A glutamate sits on one strand of this site, its negative charge just two places from a greasy leucine. It belongs to the target, a tRNA-binding domain-containing protein from Candidatus Doudnabacteria, and the binder is a 121-residue nanobody. Every structure and every effect on binding described here is computed, not measured.

The target: MKFYIKWLKGFAGWTQPLPSGKGGDLRGRSSQNSALAPVMGDFPNVFVGEVLRVDKHPNADRLRLVAVSLGDRLVEPIVCGAFNFDVGDLVVLALPGAQIVRNIHTAEHEPFVLKKATIRGIESQGMICAAFELGAGSLTDKPEIVVVTKPVSPGAQFSSKMLE

The starting nanobody: QVQLQESGGGLEQPGGSLRLSCATSGVTISTFLTGWYRQAPGKQRELVATFGRGGERYYADFVEGRFTISRDNAKNTVYLQMNGLRPEDTAVYYCHAKRRDPDTGERLDYWGQGTQVTVSS

Folding the sequences together gives this model.
């Protein structure tokens, strides 16, 4: 019924990103978030990145530690629970401060501003996005992130046209 | 057809140097994540170094600053400069290139035949 709850519970101990507004308060969820339209083709602090390394999370079997290049900088570790990508793939990386269109981890799917999160003892330096979190596609039964197959340079700011 | 051809392996003394080359054809190598792997007898193939599409380099911990990966886009060639060689570096070294097909999303994964590096003990 609610696929987002399965994902969250299946990853046991996910620390949810803080919603926009008052930090750290789950009641910071907004009943209005489902009415927000995506930003037209522009996603500040969201970039295409190249996966350079993937390791096991030391404290969780269903999580991985990912290193992502934005061309001029390497962002690591990033905690990710999806397994539909590998070293050499282009992914969509949101950095702290990015506005996420739909929260995959809550029932309301409200927009939120990404913060660093500690997940099973590792502070994640960003979030590799699912299509749902970018305002595209539907929730899936298992964790899946976007793999960009178009010839985009690492470090390019994400736009929805990169998924068409 | 895609072809990766390694060269530059051989026999060397401890502390010596070798430069491996991976000449590529049938692709534009700069559109791939490229790298070097090695496999010693009885061991699993392991990553040595990668060269990102955007030029970011990554090295396994055992490299300890001794090896340098590079890419020459004009020659469509990836290199591994190996300095400070040790007997434990003895292995077959493989060039590797990977990406997604932009039309189908299929994983494209190419390997060379390998070049032997032997460091006397």
């Amino acid at each position: 019924m609610k696929f987002y709850i399965k994902w969250l519970k299946g990853f046991a101990g996910w620390t949810q990103p803080l919603p926009s507004g008052k930090g750290g308060d789950l009641r910071g969820r907004s009943s209005q978030n489902s009415a927000l339209a995506p930003v037209m083709g522009d996603f500040p602090n969201v970039f295409v990145g190249e996966v350079l390394r993937v390791d096991k999370h030391p404290n969780a079997d269903r999580l991985r530690l990912v290193a992502v290049s934005l061309g001029d900088r390497l962002v690591e570790p990033i905690v990710c629970g999806a397994f539909n990508f590998d070293v050499g793939d282009l992914v969509v990386l949101a950095l702290p401060g990015a506005q996420i269109v739909r929260n995959i981890h809550t029932a309301e799917h409200e927009p939120f501003v990404l913060k660093k999160a500690t997940i099973r003892g590792i502070e994640s330096q960003g979030m590799i996005c699912a299509a749902f979190e970018l305002g595209a596609g539907s929730l899936t039964d298992k964790p899946e992130i976007v793999v960009v197959t178009k010839p985009v340079s690492p470090g390019a700011q994400f736009s929805s046209k990169m998924l068409e | 057809q895609v072809q990766l051809q390694e060269s530059g392996g051989g026999l060397e003394q401890p502390g010596g140097s070798l430069r491996l080359s991976c000449a590529t054809s049938g692709v534009t190598i700069s559109t791939f994540l490229t790298g070097w792997y090695r496999q010693a007898p009885g061991k699993q193939r392991e990553l040595v170094a990668t060269f990102g599409r955007g030029g970011e380099r990554y090295y396994a911990d055992f490299v300890e600053g001794r090896f340098t990966i590079s890419r020459d886009n004009a020659k469509n060639t990836v290199y591994l400069q190996m300095n400070g060689l040790r007997p434990e570096d003895t292995a077959v070294y493989y060039c590797h290139a990977k990406r997604r097909d932009p039309d189908t999303g299929e994983r494209l994964d190419y390997w060379g035949q390998g070049t032997q590096v032997t460091v006397s003990s």

Numbering runs sequentially along each chain, with no antibody scheme. Substitutions are always in the nanobody, and each variant is compared with the parent, the best design so far.

What do Arg100Ile and Pro102Ser do in CDR3? Arg100 forms a salt bridge with the target's Asp89, hydrogen-bonds to its Asn84 backbone and lies against Val147 and Thr149, while Pro102 only grazes the target. Predicted affinity falls sharply, and no reliable pose emerges. Losing the salt bridge is a plausible cause, though two things changed at once.

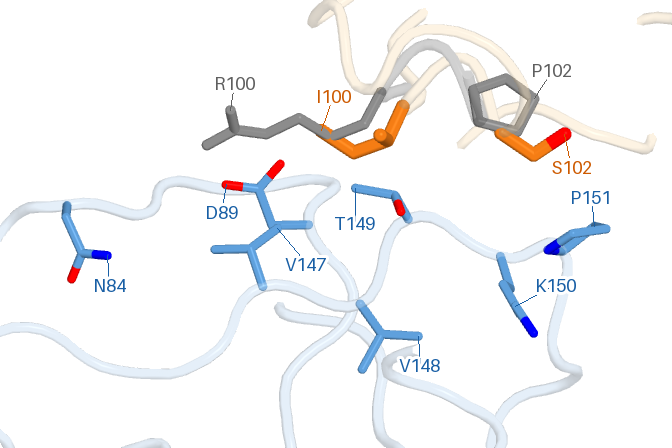
Arg100Ile and Pro102Ser near the target's Asn84, Asp89 and Thr149, with old side chains gray, new ones orange and target residues blue. Only one of the repeated predictions is pictured each time, with dashes for its possible hydrogen bonds; the discussion ignores those that don't recur across predictions.

How about Arg53Tyr with Pro102Glu? The binder's Arg53, in CDR2, holds the target's Glu50 by both a salt bridge and a backbone hydrogen bond. It also hydrogen-bonds to the Gly88 backbone and touches Leu90 and Pro154. Computed binding goes far down, leaving no trustworthy structure. Tyrosine cannot supply the positive charge, which may be why.

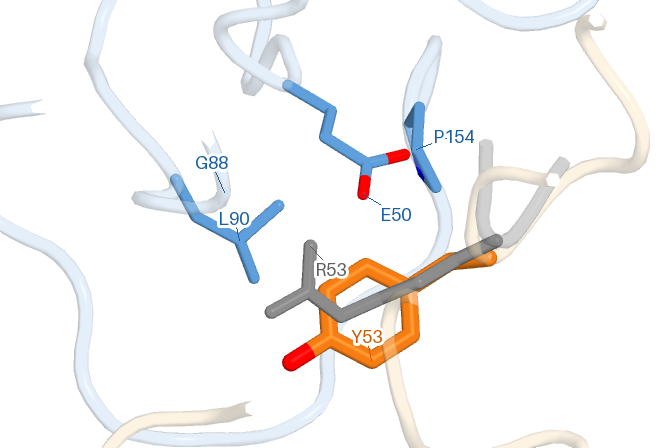
Arg53Tyr beside the target's Glu50, Gly88, Leu90 and Pro154.

What comes of Leu33Val, Glu56Val and Pro102Ser? Leu33, in CDR1, rests on the target's Val87 and Gly88, and Glu56 on its Leu52, Ser69 and Leu74. The calculation disfavors the trio. Val33 trades Val87 for Glu50 and Leu52, Val56 adds Gly71 and Asp72, and the binder's Lys98 loses its hydrogen bond to the Val87 backbone. A looser hold on that loop may outweigh the new contacts.

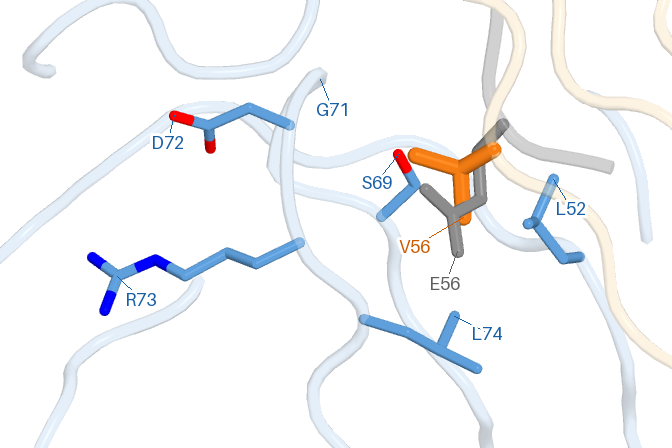
Glu56Val among the target's Leu52, Ser69, Gly71 and Leu74.

How does CDR2 take Arg53Lys, Gly54Thr and Tyr58Phe? Besides the arginine that pairs with Glu50, these replace a glycine skimming the target's Gly71 and Pro154 and a tyrosine lying against the target's own Arg53. The set is predicted to be very harmful, and its pose is uncertain. Lysine keeps the charge, so simple charge loss is no explanation.

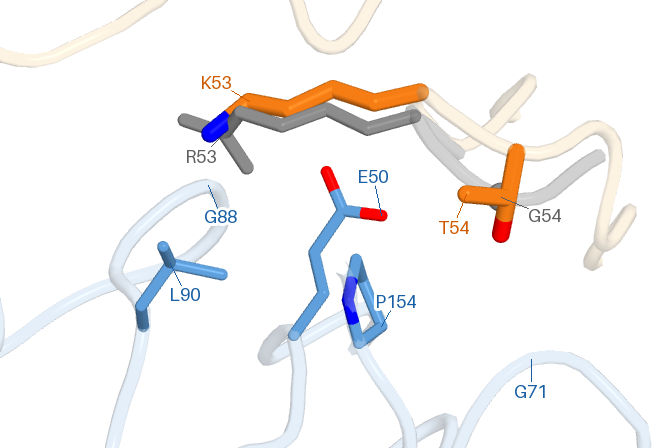
Arg53Lys and Gly54Thr near the target's Glu50, Gly71 and Pro154.

And Arg53Lys alongside Tyr58Gln and Arg100Met? This alters the partners of the target's Glu50, Arg53 and Asp89 together. Predicted affinity falls steeply, with no dependable complex to inspect. Methionine is long but uncharged, so the missing bridge to Asp89 is one suspect.

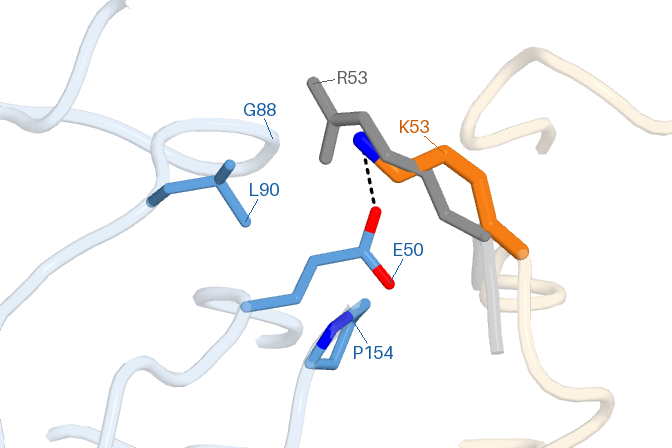
Arg53Lys with the target's Glu50, Gly88, Leu90 and Pro154.

What about Gly54Thr with Asp101Asn? Both original residues scarcely reach the target, Gly54 near Pro154 and Asp101 near Thr149. Even so, computed binding goes down a long way. Thr54 now presses on Pro154, the binder's Arg53 loses Pro154 and Leu90, and Asn101 makes no lasting contact. A side chain at 54 may crowd its neighbor or strain the loop.

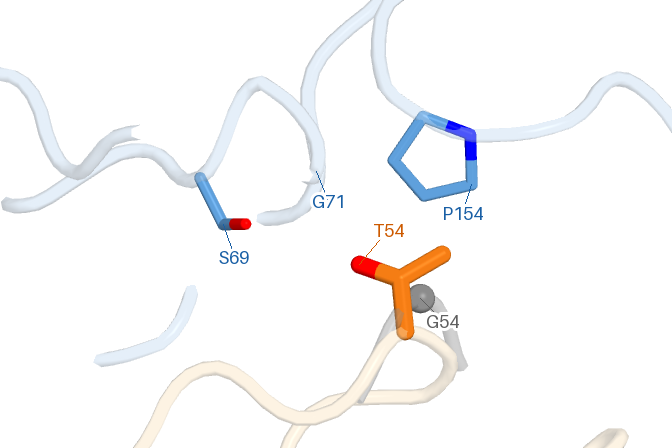
Gly54Thr near the target's Ser69, Gly71 and Pro154.

Where do Arg53Lys and Glu56Tyr lead? The arginine bridges to the target's Glu50, and the glutamate lies across its Leu52, Ser69 and Leu74. The pair is predicted to be harmless but no help, so the parent stays. Lys53 keeps the salt bridge and both hydrogen bonds, while Tyr56 extends to Asp72 and Arg73. Lysine can apparently serve here, which points to the accompanying substitutions in its earlier losses.

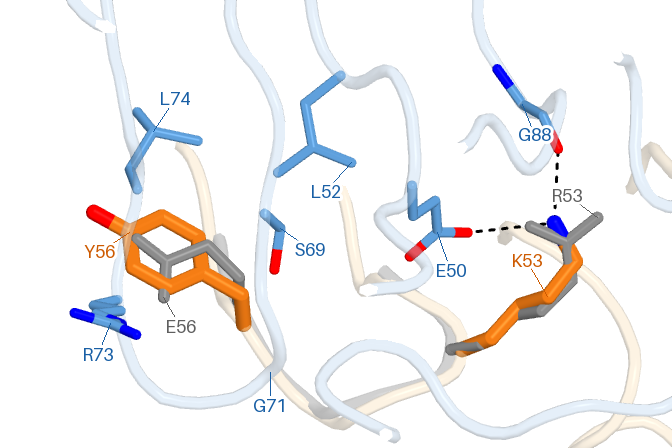
Glu56Tyr and Arg53Lys with the target's Glu50, Leu52, Arg73 and Leu74.

What is the effect of Arg53Trp, Tyr58Phe and Arg100Lys? The old residues meet the target's Glu50, Arg53 and Asp89, respectively. The calculation strongly disfavors this variant and cannot place it with confidence. A bulky, neutral tryptophan seems a poor partner for Glu50, and it leaves us unable to judge lysine at 100 separately.

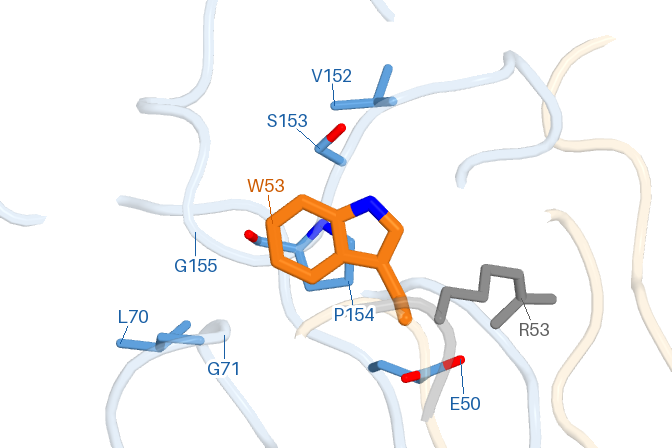
Arg53Trp laid onto the parent's pose, near the target's Glu50, Gly71 and Pro154.

How do Arg53His and Gly105Gln fare? One replaces the partner of the target's Glu50, the other a CDR3 glycine that brushes its Thr149. Predicted affinity falls. Gln105 settles against Thr149, but His53 retains only the backbone hydrogen bond to Glu50. Histidine is short and mostly neutral, so it probably cannot do the arginine's side-chain work.

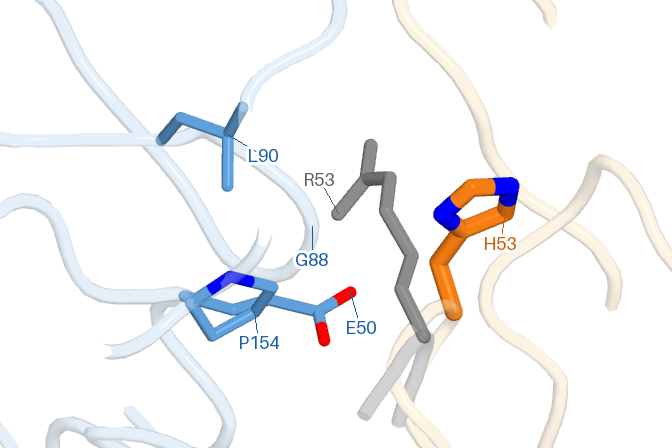
Arg53His beside the target's Glu50, Gly88, Leu90 and Pro154.

What follows from Gly54Val and Tyr58Trp? The glycine sits at the edge of the target's Gly71 and Pro154, and the tyrosine against its Arg53. Together the substitutions are predicted to be harmful. Trp58 keeps the tyrosine's contact, while Val54 meets Gly71 and Pro154, and the binder's Arg53 again lets go of Leu90 and Pro154. The echo of Thr54 suggests that branched side chains fit badly here.

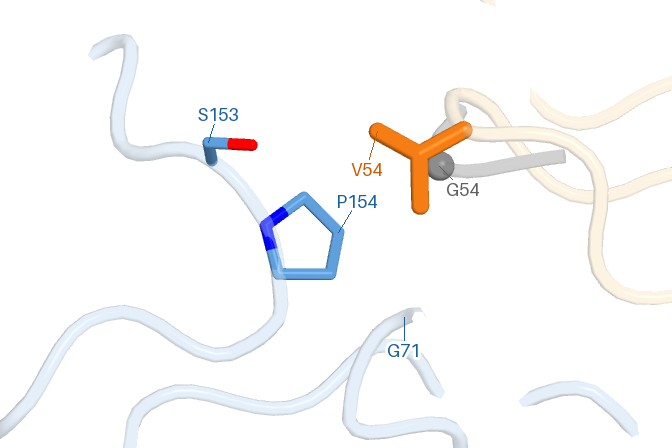
Gly54Val next to the target's Gly71, Ser153 and Pro154.

What happens with Glu56Thr, Lys98Ser and Arg99Gly? Glu56 lies on the target's Leu52, Ser69 and Leu74, Lys98 touches Val87 and hydrogen-bonds to its backbone, and Arg99 has no stable contact. Computed binding goes up, and this variant becomes the parent. Thr56 hydrogen-bonds to Ser69 and the Gly71 backbone, Ser98 preserves the bond to Val87, and Gly99 just reaches Gly88. Threonine's hydroxyl may help, since valine made no such bonds, but the three substitutions share the credit.

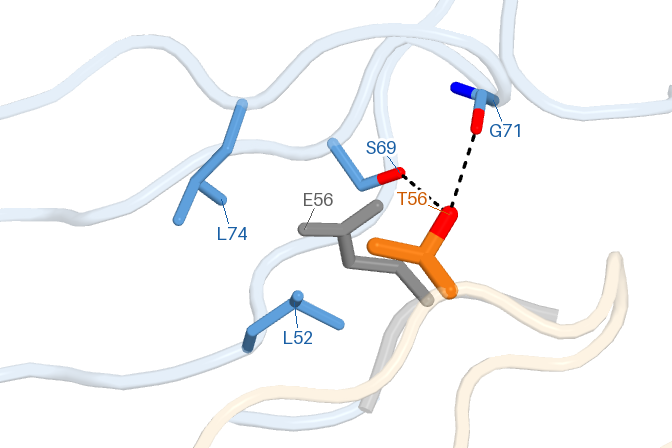
Glu56Thr among the target's Leu52, Ser69, Gly71 and Leu74.

How does this parent respond to Gly52Arg and Arg107Gly? Gly52 lies close to the target's Glu50 and Leu52. Arg107, in CDR3, touches the target's Asp86, hydrogen-bonds to the Val87 backbone and forms another salt bridge with Asp89. Predicted affinity falls heavily, and no convincing pose remains. Stripping away those contacts could be responsible, as could forcing a long side chain into a glycine's space.

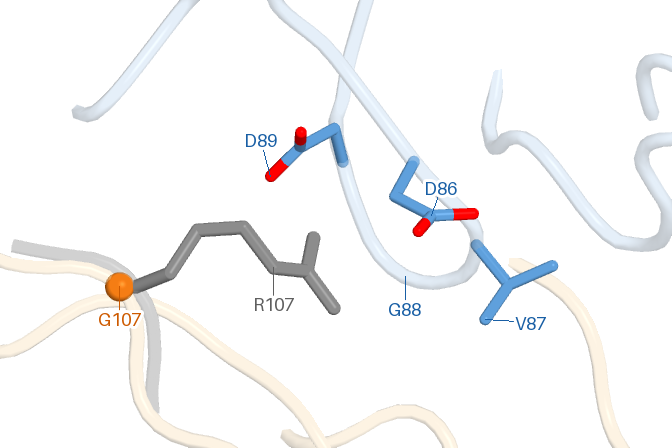
Arg107Gly laid onto the parent's pose, by the target's Asp86, Val87 and Asp89.

What do Thr56Ile and Arg100Tyr bring? Thr56 hydrogen-bonds to the target's Ser69 and Gly71, and Arg100 pairs with its Asp89. The calculation disfavors the variant by a wide margin. Ile56 shifts toward Asp72, Arg73 and Leu74 without either hydrogen bond, Tyr100 offers Asp89 a hydrogen bond in place of the salt bridge, and the binder's Ser98 loses its bond to Val87. The new packing seems a poor exchange for those polar contacts.

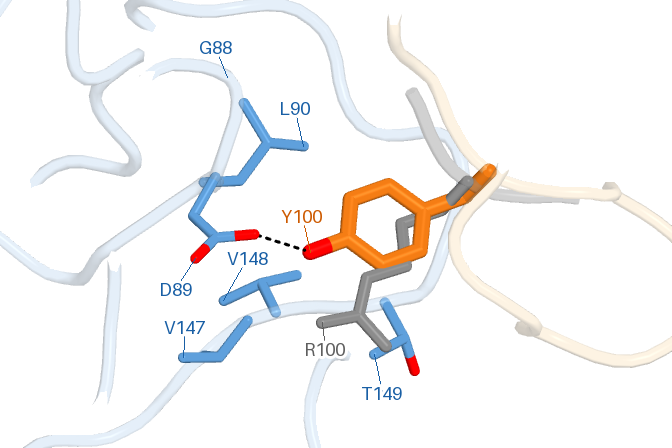
Arg100Tyr near the target's Asp89, Val147 and Thr149, with the parent laid onto the variant's pose.

And Tyr58Phe with Gly105Asp? In this parent, Tyr58 touches the target's Leu52, Arg53, Ala67 and Leu74 and hydrogen-bonds to Glu76, while Gly105 hovers near Thr149. Computed binding goes down. Phe58 keeps most of the packing but not the hydrogen bond, and Asp105 gains one to Thr149. The lost hydroxyl may matter, or the added negative charge may be unwelcome on a loop facing the target's aspartates.

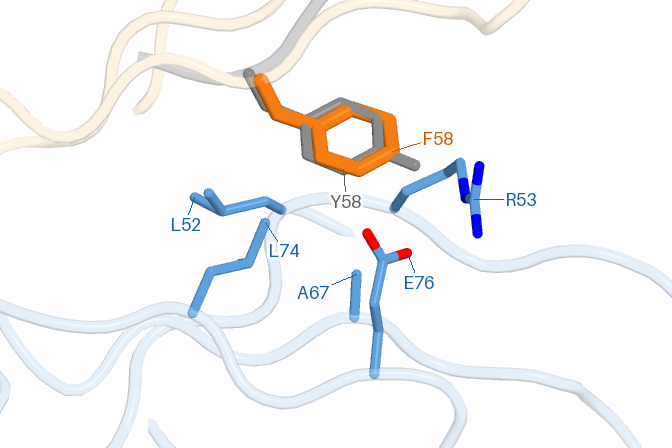
Tyr58Phe with the target's Leu52, Arg53, Leu74 and Glu76.

What becomes of Leu33Arg with Tyr58Trp? Leu33 now touches the target's Glu50, Leu52, Val87 and Gly88, and Tyr58 has its bond to Glu76. Predicted affinity rises, and both substitutions carry forward into a new parent. Arg33 hydrogen-bonds to the Leu52 backbone while still covering Val87 and Gly88, and the binder's Arg53 regains Leu90 and Pro154. Trp58 lies on the target's Arg53 and Leu74 without bonding to Glu76, so that bond looks dispensable. Arginine's blend of greasy stem and polar tip may suit position 33, though neither substitution is tested alone.

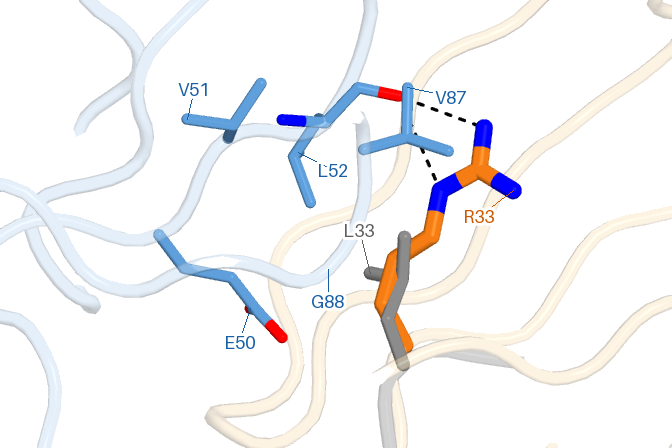
Leu33Arg beside the target's Glu50, Leu52, Val87 and Gly88.

What about Arg53Pro and Pro102His? The arginine still binds the target's Glu50 through both side chain and backbone, and the proline merely brushes Thr149. The pair is predicted to be severely harmful, and no credible pose is found. Proline at 53 has neither a charge nor a backbone NH to donate, which likely undermines the pairing with Glu50.

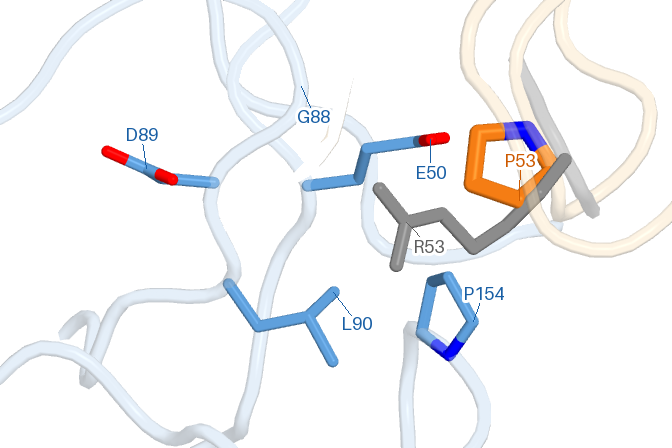
Arg53Pro laid onto the parent's pose, near the target's Glu50, Gly88 and Leu90.

The best design overall carries Leu33Arg, Glu56Thr, Tyr58Trp, Lys98Ser and Arg99Gly. Its interface is modelled with confidence, and its predicted affinity is far above that of the starting nanobody.

Its sequence: QVQLQESGGGLEQPGGSLRLSCATSGVTISTFRTGWYRQAPGKQRELVATFGRGGTRWYADFVEGRFTISRDNAKNTVYLQMNGLRPEDTAVYYCHASGRDPDTGERLDYWGQGTQVTVSS

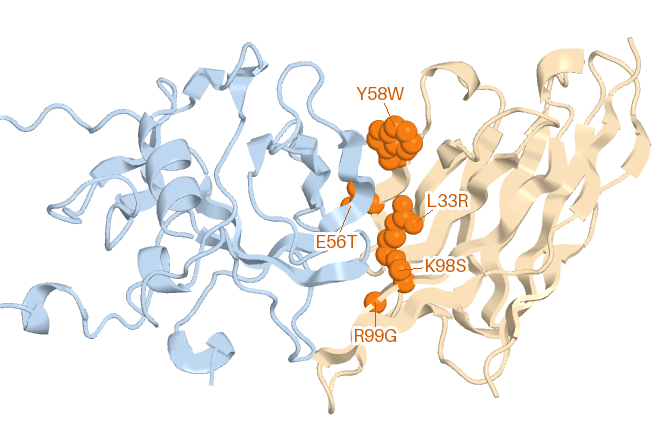
The final complex, with the target pale blue, the binder pale orange and the side chains that differ from the start as orange spheres.

So what does this target want? The predictions favor long, positive side chains facing its acidic residues: arginine, or perhaps lysine, at binder position 53 for Glu50, and arginines at 100 and 107 for Asp89. Around these, they favor hydrogen bonds to the target's backbone, from arginine at 33 to Leu52, serine at 98 to Val87, and threonine at 56 to Gly71, with a further bond to the Ser69 side chain. An aromatic ring at 58, tryptophan in the best design, covers the target's Arg53 and Leu74.

The calculation disfavors variants that remove the charge at 53, 100 or 107, replace the glycines at 52 or 54, or put valine or isoleucine at 56. These substitutions all came with others, so each lesson is an inference, but extra packing repeatedly fails to make up for lost salt bridges and hydrogen bonds.